# Shaping a minibinder against a Streptomyces DUF4158 protein

The surface this binder covers is made of a short helix near the target's N-terminus, the loops on either side of it, and part of a later helix. It mixes hydrophobic side chains with acidic and polar ones. The target is a DUF4158 domain-containing protein from Streptomyces, possibly shown here as a single domain.

Target sequence: MRQEWEPEDLIEVWTLLEEDQERLRNKSGANRLGFALLLKFFEVEARFPEDVGEIPAPAVSYVAQQVKVLAEEWAGYDWQGRAIKRHRVEIRGAFGFRECTGEDQAQLAEWLAAELCGVELNRDRLAEAVVVRCRGDRMEPPTPGRIARLVGSAVSTFEERFCAARLRTPGGGRRRAGNSRRAWPLGPCPWRTERSACGTP

Starting binder, 75 residues: VSEQAFLFFGRELPLLMQKLKGDRSYSLETILEIHDYEMRHEMGLSPYQLRQFEEVKNSERFKKFARRLYRRYIQ

The predicted pose of the binder on its target:
Amino acid sequence: MRQEWEPEDLIEVWTLLEEDQERLRNKSGANRLGFALLLKFFEVEARFPEDVGEIPAPAVSYVAQQVKVLAEEWAGYDWQGRAIKRHRVEIRGAFGFRECTGEDQAQLAEWLAAELCGVELNRDRLAEAVVVRCRGDRMEPPTPGRIARLVGSAVSTFEERFCAARLRTPGGGRRRAGNSRRAWPLGPCPWRTERSACGTP
Amino acid sequence: VSEQAFLFFGRELPLLMQKLKGDRSYSLETILEIHDYEMRHEMGLSPYQLRQFEEVKNSERFKKFARRLYRRYIQ
């Protein structure tokens, strides 16, 4: 999320509307401020922030004024507590979002391997595509670390399928049969990072 | 116009427009008259705060912002 906000943008994005205020009735202190910030962040990003620092200081101050809680209470919001877990459930429900399951992650990895890895080489762009797909499906995306592993798995799956398909075609791999030494290129496959190379035929 | 005054008086406008969402029978001029009434009579403003409100309300920045909100919520 961007860190600099003009007053007009703060008002337009971070103002708690009547329905938002109703969700705050039973919340106080750090939990009141934390819930409000998570609610508005999720409305914008379709995910939860990773830590306190991901929410811009101007947004924290602006929301704190609205909920009548000191802005410094934000640092006291317990990221490991039971309250944040309940807040996440309530907020997902408010926006009609569901959790991402292990089956969903497997389906995302297969989708990437089958549909995107052949036309997109940048892992950060593949990770963005996962987030966009999850938003469209009204699904909370996996954590950034899980997305990175999912993308890596999908790239590996694509490369295995591509190399296997090349070996099965008439004429075989990238070099003639009988080339015995380091004749097969050790360089990366056209769609891989520099960490991997296509196998020998 | 101070940013704190703009934030304080400006945030009441989307709250009002949200209540009127999609109702094109309300012109921007009418909505701004309602906003003016609420700020002067329902907020408990001090004389100093009323002067700040006048500065914000009459600023080109606020007028441009109000037009943008009207397009989003009413039109």

All structures and binding outcomes here come from computation, and none has been measured. Each candidate carries one mutation and is compared with the reference, the best design so far.

## The first helix and the target's Ile11 and Tyr62

Is changing the binder's Arg11 to Leu predicted to improve on the reference? No, it is a step backward. Leucine touches the same target residues as arginine, Tyr62 and Gln66, but the binder's Gln4 loses its hydrogen bond to the target's Gln65. A long side chain with a polar tip may suit these partly polar neighbors better than a short, greasy one.

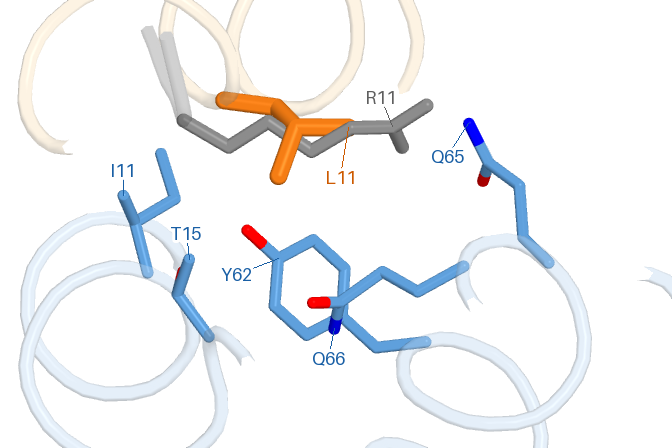
Arg11 to Leu beside the target's Tyr62, Gln65 and Gln66, with the old side chain gray, the new one orange and target residues blue. These views use one predicted model apiece and draw its polar contacts as dashes; the description keeps to bonds found in a majority of the models.

Is any binding benefit expected from the binder's Gly10 to Tyr? None, and the predicted cost is large. Glycine only grazes the target's Ile11, and with tyrosine the binder has no reliably modelled placement on the target. A plausible reading is that the helix lies too close here to admit a ring.

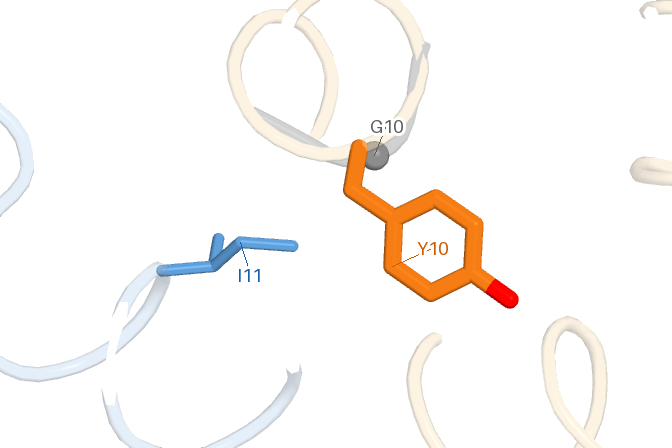
Gly10 to Tyr near the target's Ile11, with the candidate laid onto the earlier design's pose.

Does the binder's Leu7 to Trp make the modelled association less stable? Yes, much less. Leucine nestles among the target's Pro7, Leu10, Ile11 and Tyr62, and tryptophan reaches the same four. Around it, however, the binder's Gln4, Arg11 and Arg61 lose contact with the target's Gln65, Gln66 and Glu6, respectively. The double ring may push the helix out of position, and a new salt bridge from the binder's Arg72 to the target's Glu43 does not compensate.

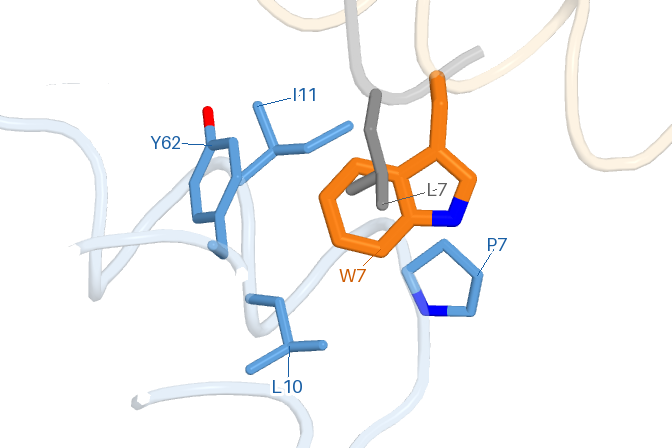
Leu7 to Trp among the target's Pro7, Leu10, Ile11 and Tyr62.

True or false: the binder's Leu7 to Tyr would boost predicted affinity. False; it falls steeply. The same four target residues surround the new side chain, but the binder's Glu3, Gln4 and Arg11 come away from the target's Pro7, Gln65 and Gln66. Even a single ring seems to disturb its neighbors, though the polar hydroxyl could also play a part.

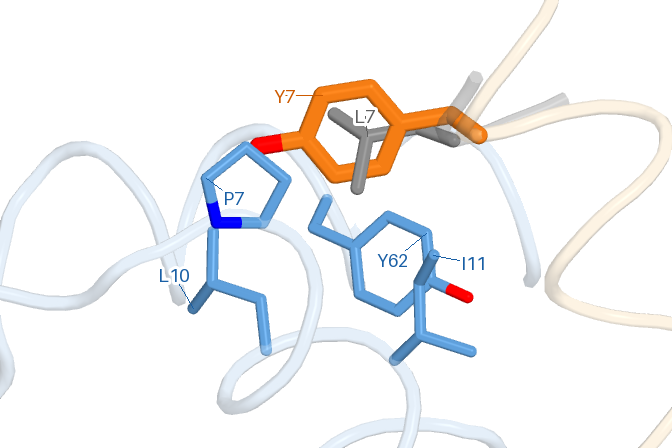
Leu7 to Tyr with the target's Pro7, Leu10, Ile11 and Tyr62.

## The second helix

With the binder's Thr30 changed to Asp, does predicted binding retain, exceed or fall short of the reference's level? It exceeds it. Neither side chain makes a lasting contact with the target, so the contacts do not explain the gain. Aspartate can stabilize the start of a helix, and an effect on the binder's own fold is possible but unproven. Asp30 is carried forward in the new reference.

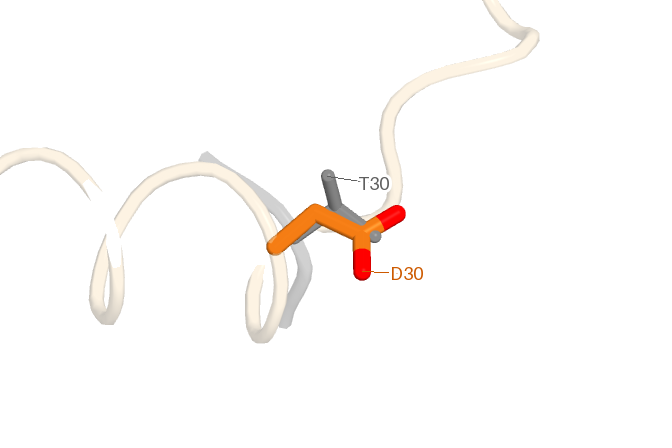
Thr30 to Asp, with no target residue close enough to be drawn.

## The first and fourth helices along the target's short helix

Is the binder's Leu7 to Phe predicted to be an improvement? No, it is a long step backward. Phenylalanine keeps leucine's four partners, yet the binder's Glu3, Arg11 and Arg61 lose the target's Pro7, Gln66 and Glu6. New contacts from the binder's Pro14 to the target's Thr15, and from its Arg68 to the backbone of the target's Glu8, do not make up for this. Phenylalanine has no hydroxyl, so ring size and shape look like the problem shared by all three aromatics.

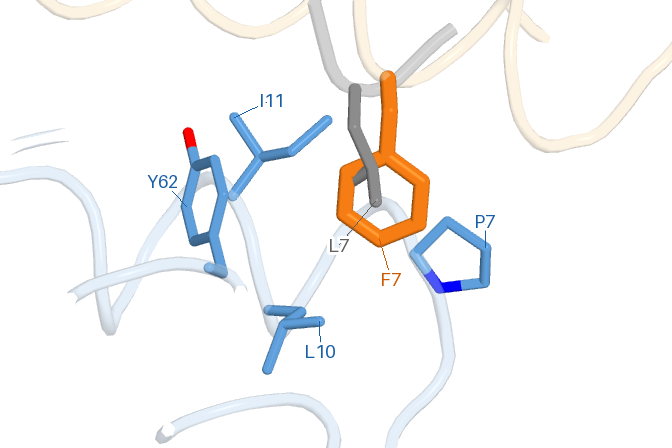
Leu7 to Phe among the target's Pro7, Leu10, Ile11 and Tyr62.

Does the binder's Leu69 to Phe bring any predicted benefit? None; it is a liability. Both side chains rest against the target's Glu12 from the fourth helix, and the binder's Arg11 even gains a contact with the target's Ile11. These contacts offer no clear cause, although a larger hydrophobic ring may be an awkward neighbor for a carboxylate.

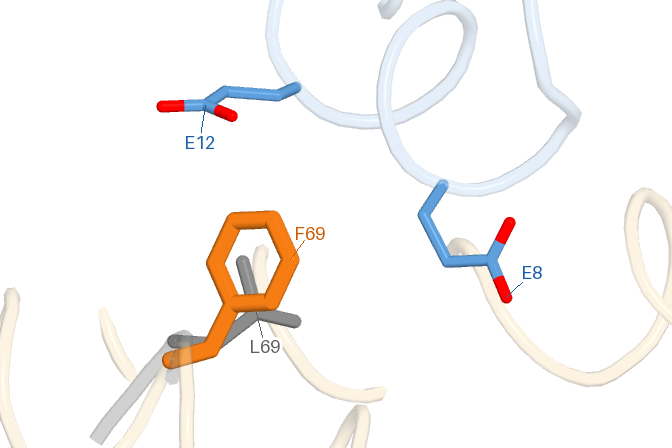
Leu69 to Phe near the target's Glu8 and Glu12.

Does the binder's Phe65 to Lys destabilize the predicted complex? Yes, severely. In the reference, the ring lies across the target's Glu8, Ile11 and Glu12, while the lysine candidate finds no dependable pose. A positive charge might seem a natural match for two glutamates, but their side chains also have nonpolar stems. Covering those stems and Ile11 appears to matter more than matching the charge.

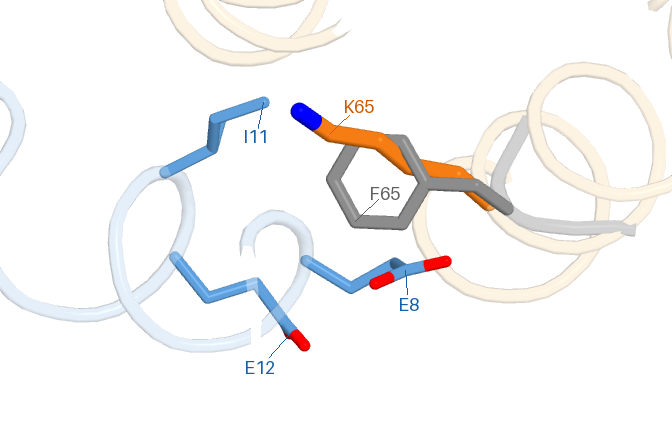
Phe65 to Lys by the target's Glu8, Ile11 and Glu12, with the candidate laid onto the earlier design's pose.

True or false: the binder's Phe6 to Gln would raise modelled affinity. False; it drops sharply. Phenylalanine spans the target's Pro7, Glu8 and Ile11, whereas glutamine reaches only Pro7. The binder's Arg11 also loses the target's Gln66. A narrower, polar side chain probably leaves this hydrophobic patch poorly covered.

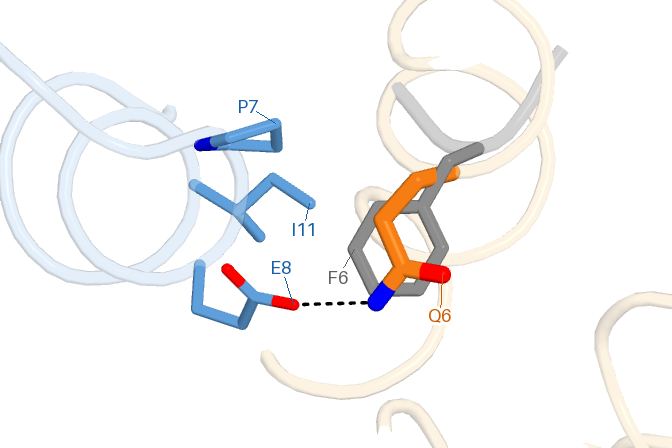
Phe6 to Gln beside the target's Pro7, Glu8 and Ile11.

Does a candidate with the binder's Arg11 changed to Tyr match, exceed or fall short of the reference's predicted binding? It falls short. Tyrosine keeps the target's Tyr62 but gives up Gln66. The binder's Pro14 picks up the target's Thr15, and its Arg68 bonds to the backbone of the target's Glu8, without reversing the loss. Taken with the leucine result, this suggests that arginine's reach, flexibility or charge is useful here.

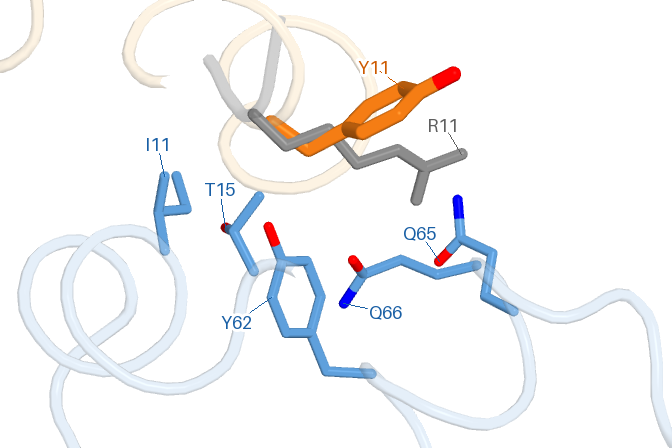
Arg11 to Tyr near the target's Tyr62, Gln65 and Gln66.

Would the binder's Phe65 to Trp be expected to improve on the reference? No, it is a setback. Tryptophan retains the contacts with the target's Glu8, Ile11 and Glu12 and adds a hydrogen bond to Glu12, so the contacts alone do not account for the loss. It does less harm than lysine, which fits a site that prefers a ring but has limited room.

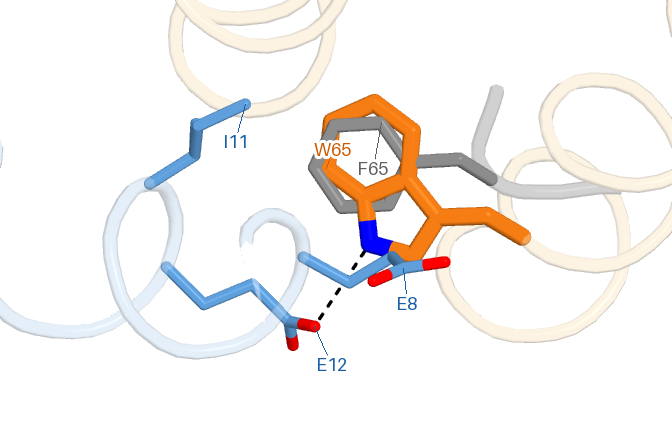
Phe65 to Trp against the target's Glu8, Ile11 and Glu12.

## Around the target's Ile11 and its flanking loops

Is there any binding benefit from the binder's Pro14 to Phe? Yes, a predicted benefit. Proline touches only the target's Ile11, while phenylalanine extends over Ile11, Glu12 and Thr15. The binder's Arg11 now reaches the target's Thr15 too, and its Tyr73 forms a hydrogen bond with the target's Glu12, although its Leu15 lets go of the target's Leu17.

The ring probably fills space that proline left open. Removing proline also restores a backbone amide hydrogen, which may steady the first helix. Phe14 joins Asp30 in the reference.

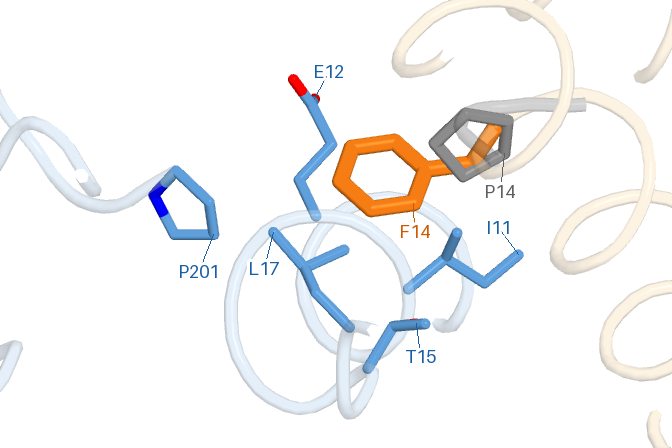
Pro14 to Phe near the target's Ile11, Glu12, Thr15 and Leu17, with the old binder laid onto the new pose.

Does the binder's Leu7 to Ile make the computed association less stable? No, stability is about the same. Isoleucine keeps the target's Pro7 and Tyr62 but no longer reaches Leu10 or Ile11. The binder's Gln4 loses its bond to the target's Gln65, and its Phe6 and Arg61 lose packing against the target's Ile11 and Glu8. Since these losses are tolerated, a compact aliphatic shape seems to count for more than any one contact. Leucine stays.

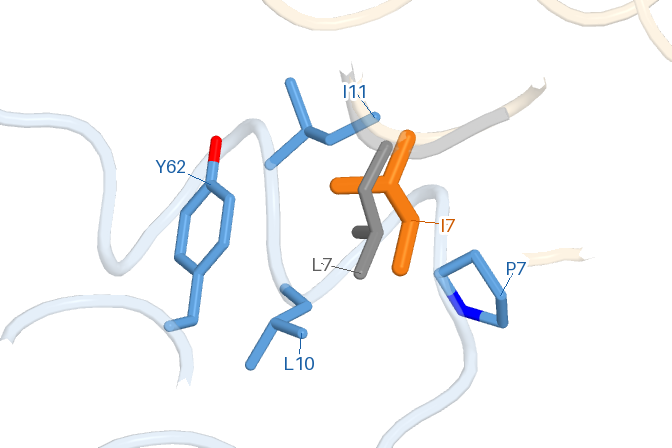
Leu7 to Ile among the target's Pro7, Leu10, Ile11 and Tyr62.

True or false: the binder's Arg61 to Asn would increase predicted affinity. False; it stays about level. Arginine forms salt bridges with the target's Glu6 and Glu8 and leans on Pro7 and Glu8, while asparagine merely brushes Glu8. Salt bridges exposed to water often add little, because the charges are already well solvated when apart, and that may be the case here. The reference keeps arginine.

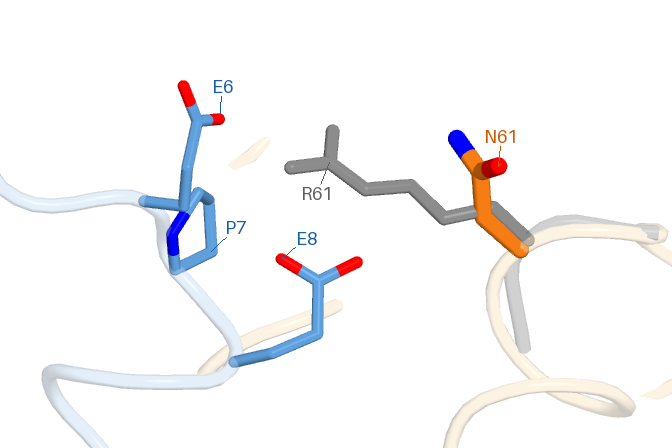
Arg61 to Asn beside the target's Glu6, Pro7 and Glu8.

With the binder's Leu15 changed to Thr, is the reference's predicted binding retained, exceeded or diminished? It is roughly retained. Leucine rests on the target's Thr15, whereas the new threonine makes only glancing contact with that residue and the target's Leu17. The binder's Phe14 gains a contact with Leu17, perhaps offsetting the change. This position appears undemanding, and leucine remains.

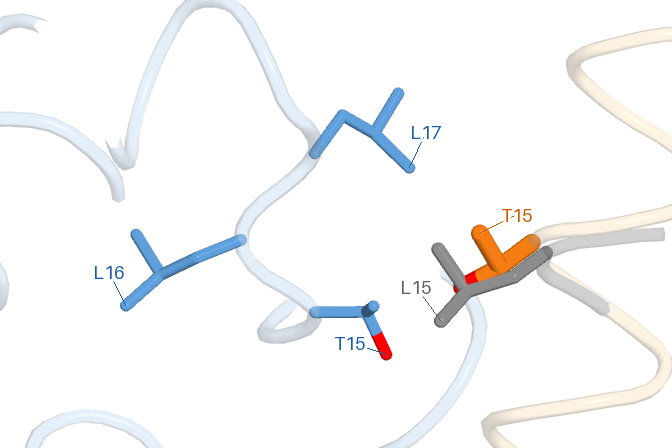
Leu15 to Thr beside the target's Thr15, Leu16 and Leu17.

## The fourth helix and the target's Glu12

Is the binder's Leu69 to Ala predicted to improve on the reference? No, the two are roughly equal. Leucine touches the target's Glu12, and alanine makes no persistent contact with the target. That packing apparently adds little: this position tolerates shrinking, though it fared worse with phenylalanine. The mutation is not kept.

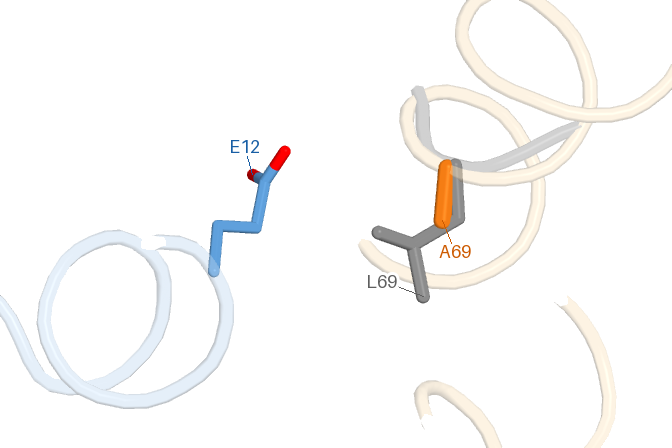
Leu69 to Ala near the target's Glu12.

## What this surface asks of a binder

The best design carries two mutations, Thr30 to Asp and Pro14 to Phe. It is predicted to bind far better than the starting design, with a confidently modelled interface.

Final binder: VSEQAFLFFGRELFLLMQKLKGDRSYSLEDILEIHDYEMRHEMGLSPYQLRQFEEVKNSERFKKFARRLYRRYIQ

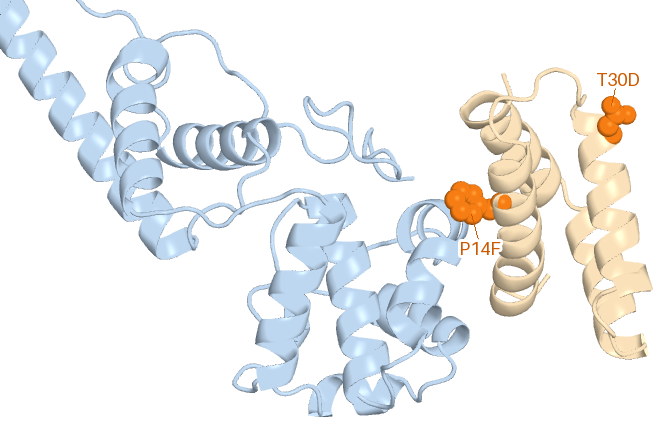
The whole final complex, with the target pale blue, the binder pale orange and the side chains that differ from the start as orange spheres.

The predictions favor a fitted hydrophobic cover around the target's Ile11, supplied by phenylalanines at binder positions 6, 14 and 65 and a compact aliphatic residue, leucine or isoleucine, at position 7. They also favor glycine over tyrosine at binder position 10, arginine at 11 facing the target's Tyr62 and Gln66, and aspartate at 30, away from the interface.

In the final model, the binder's Arg68, Arg72 and Tyr73 make polar contacts with the target's Glu12, though no candidate tests them directly. Binder positions 15, 61 and 69 accept the smaller residues tried with little predicted change.

The mutations to avoid, by these predictions, are aromatics at binder positions 7 and 10, polar or charged replacements for the rings at 6 and 65, and extra bulk at 65 or 69. A ring is favored where there seems to be space for it, and an added hydrogen bond or salt bridge does not by itself make a better design.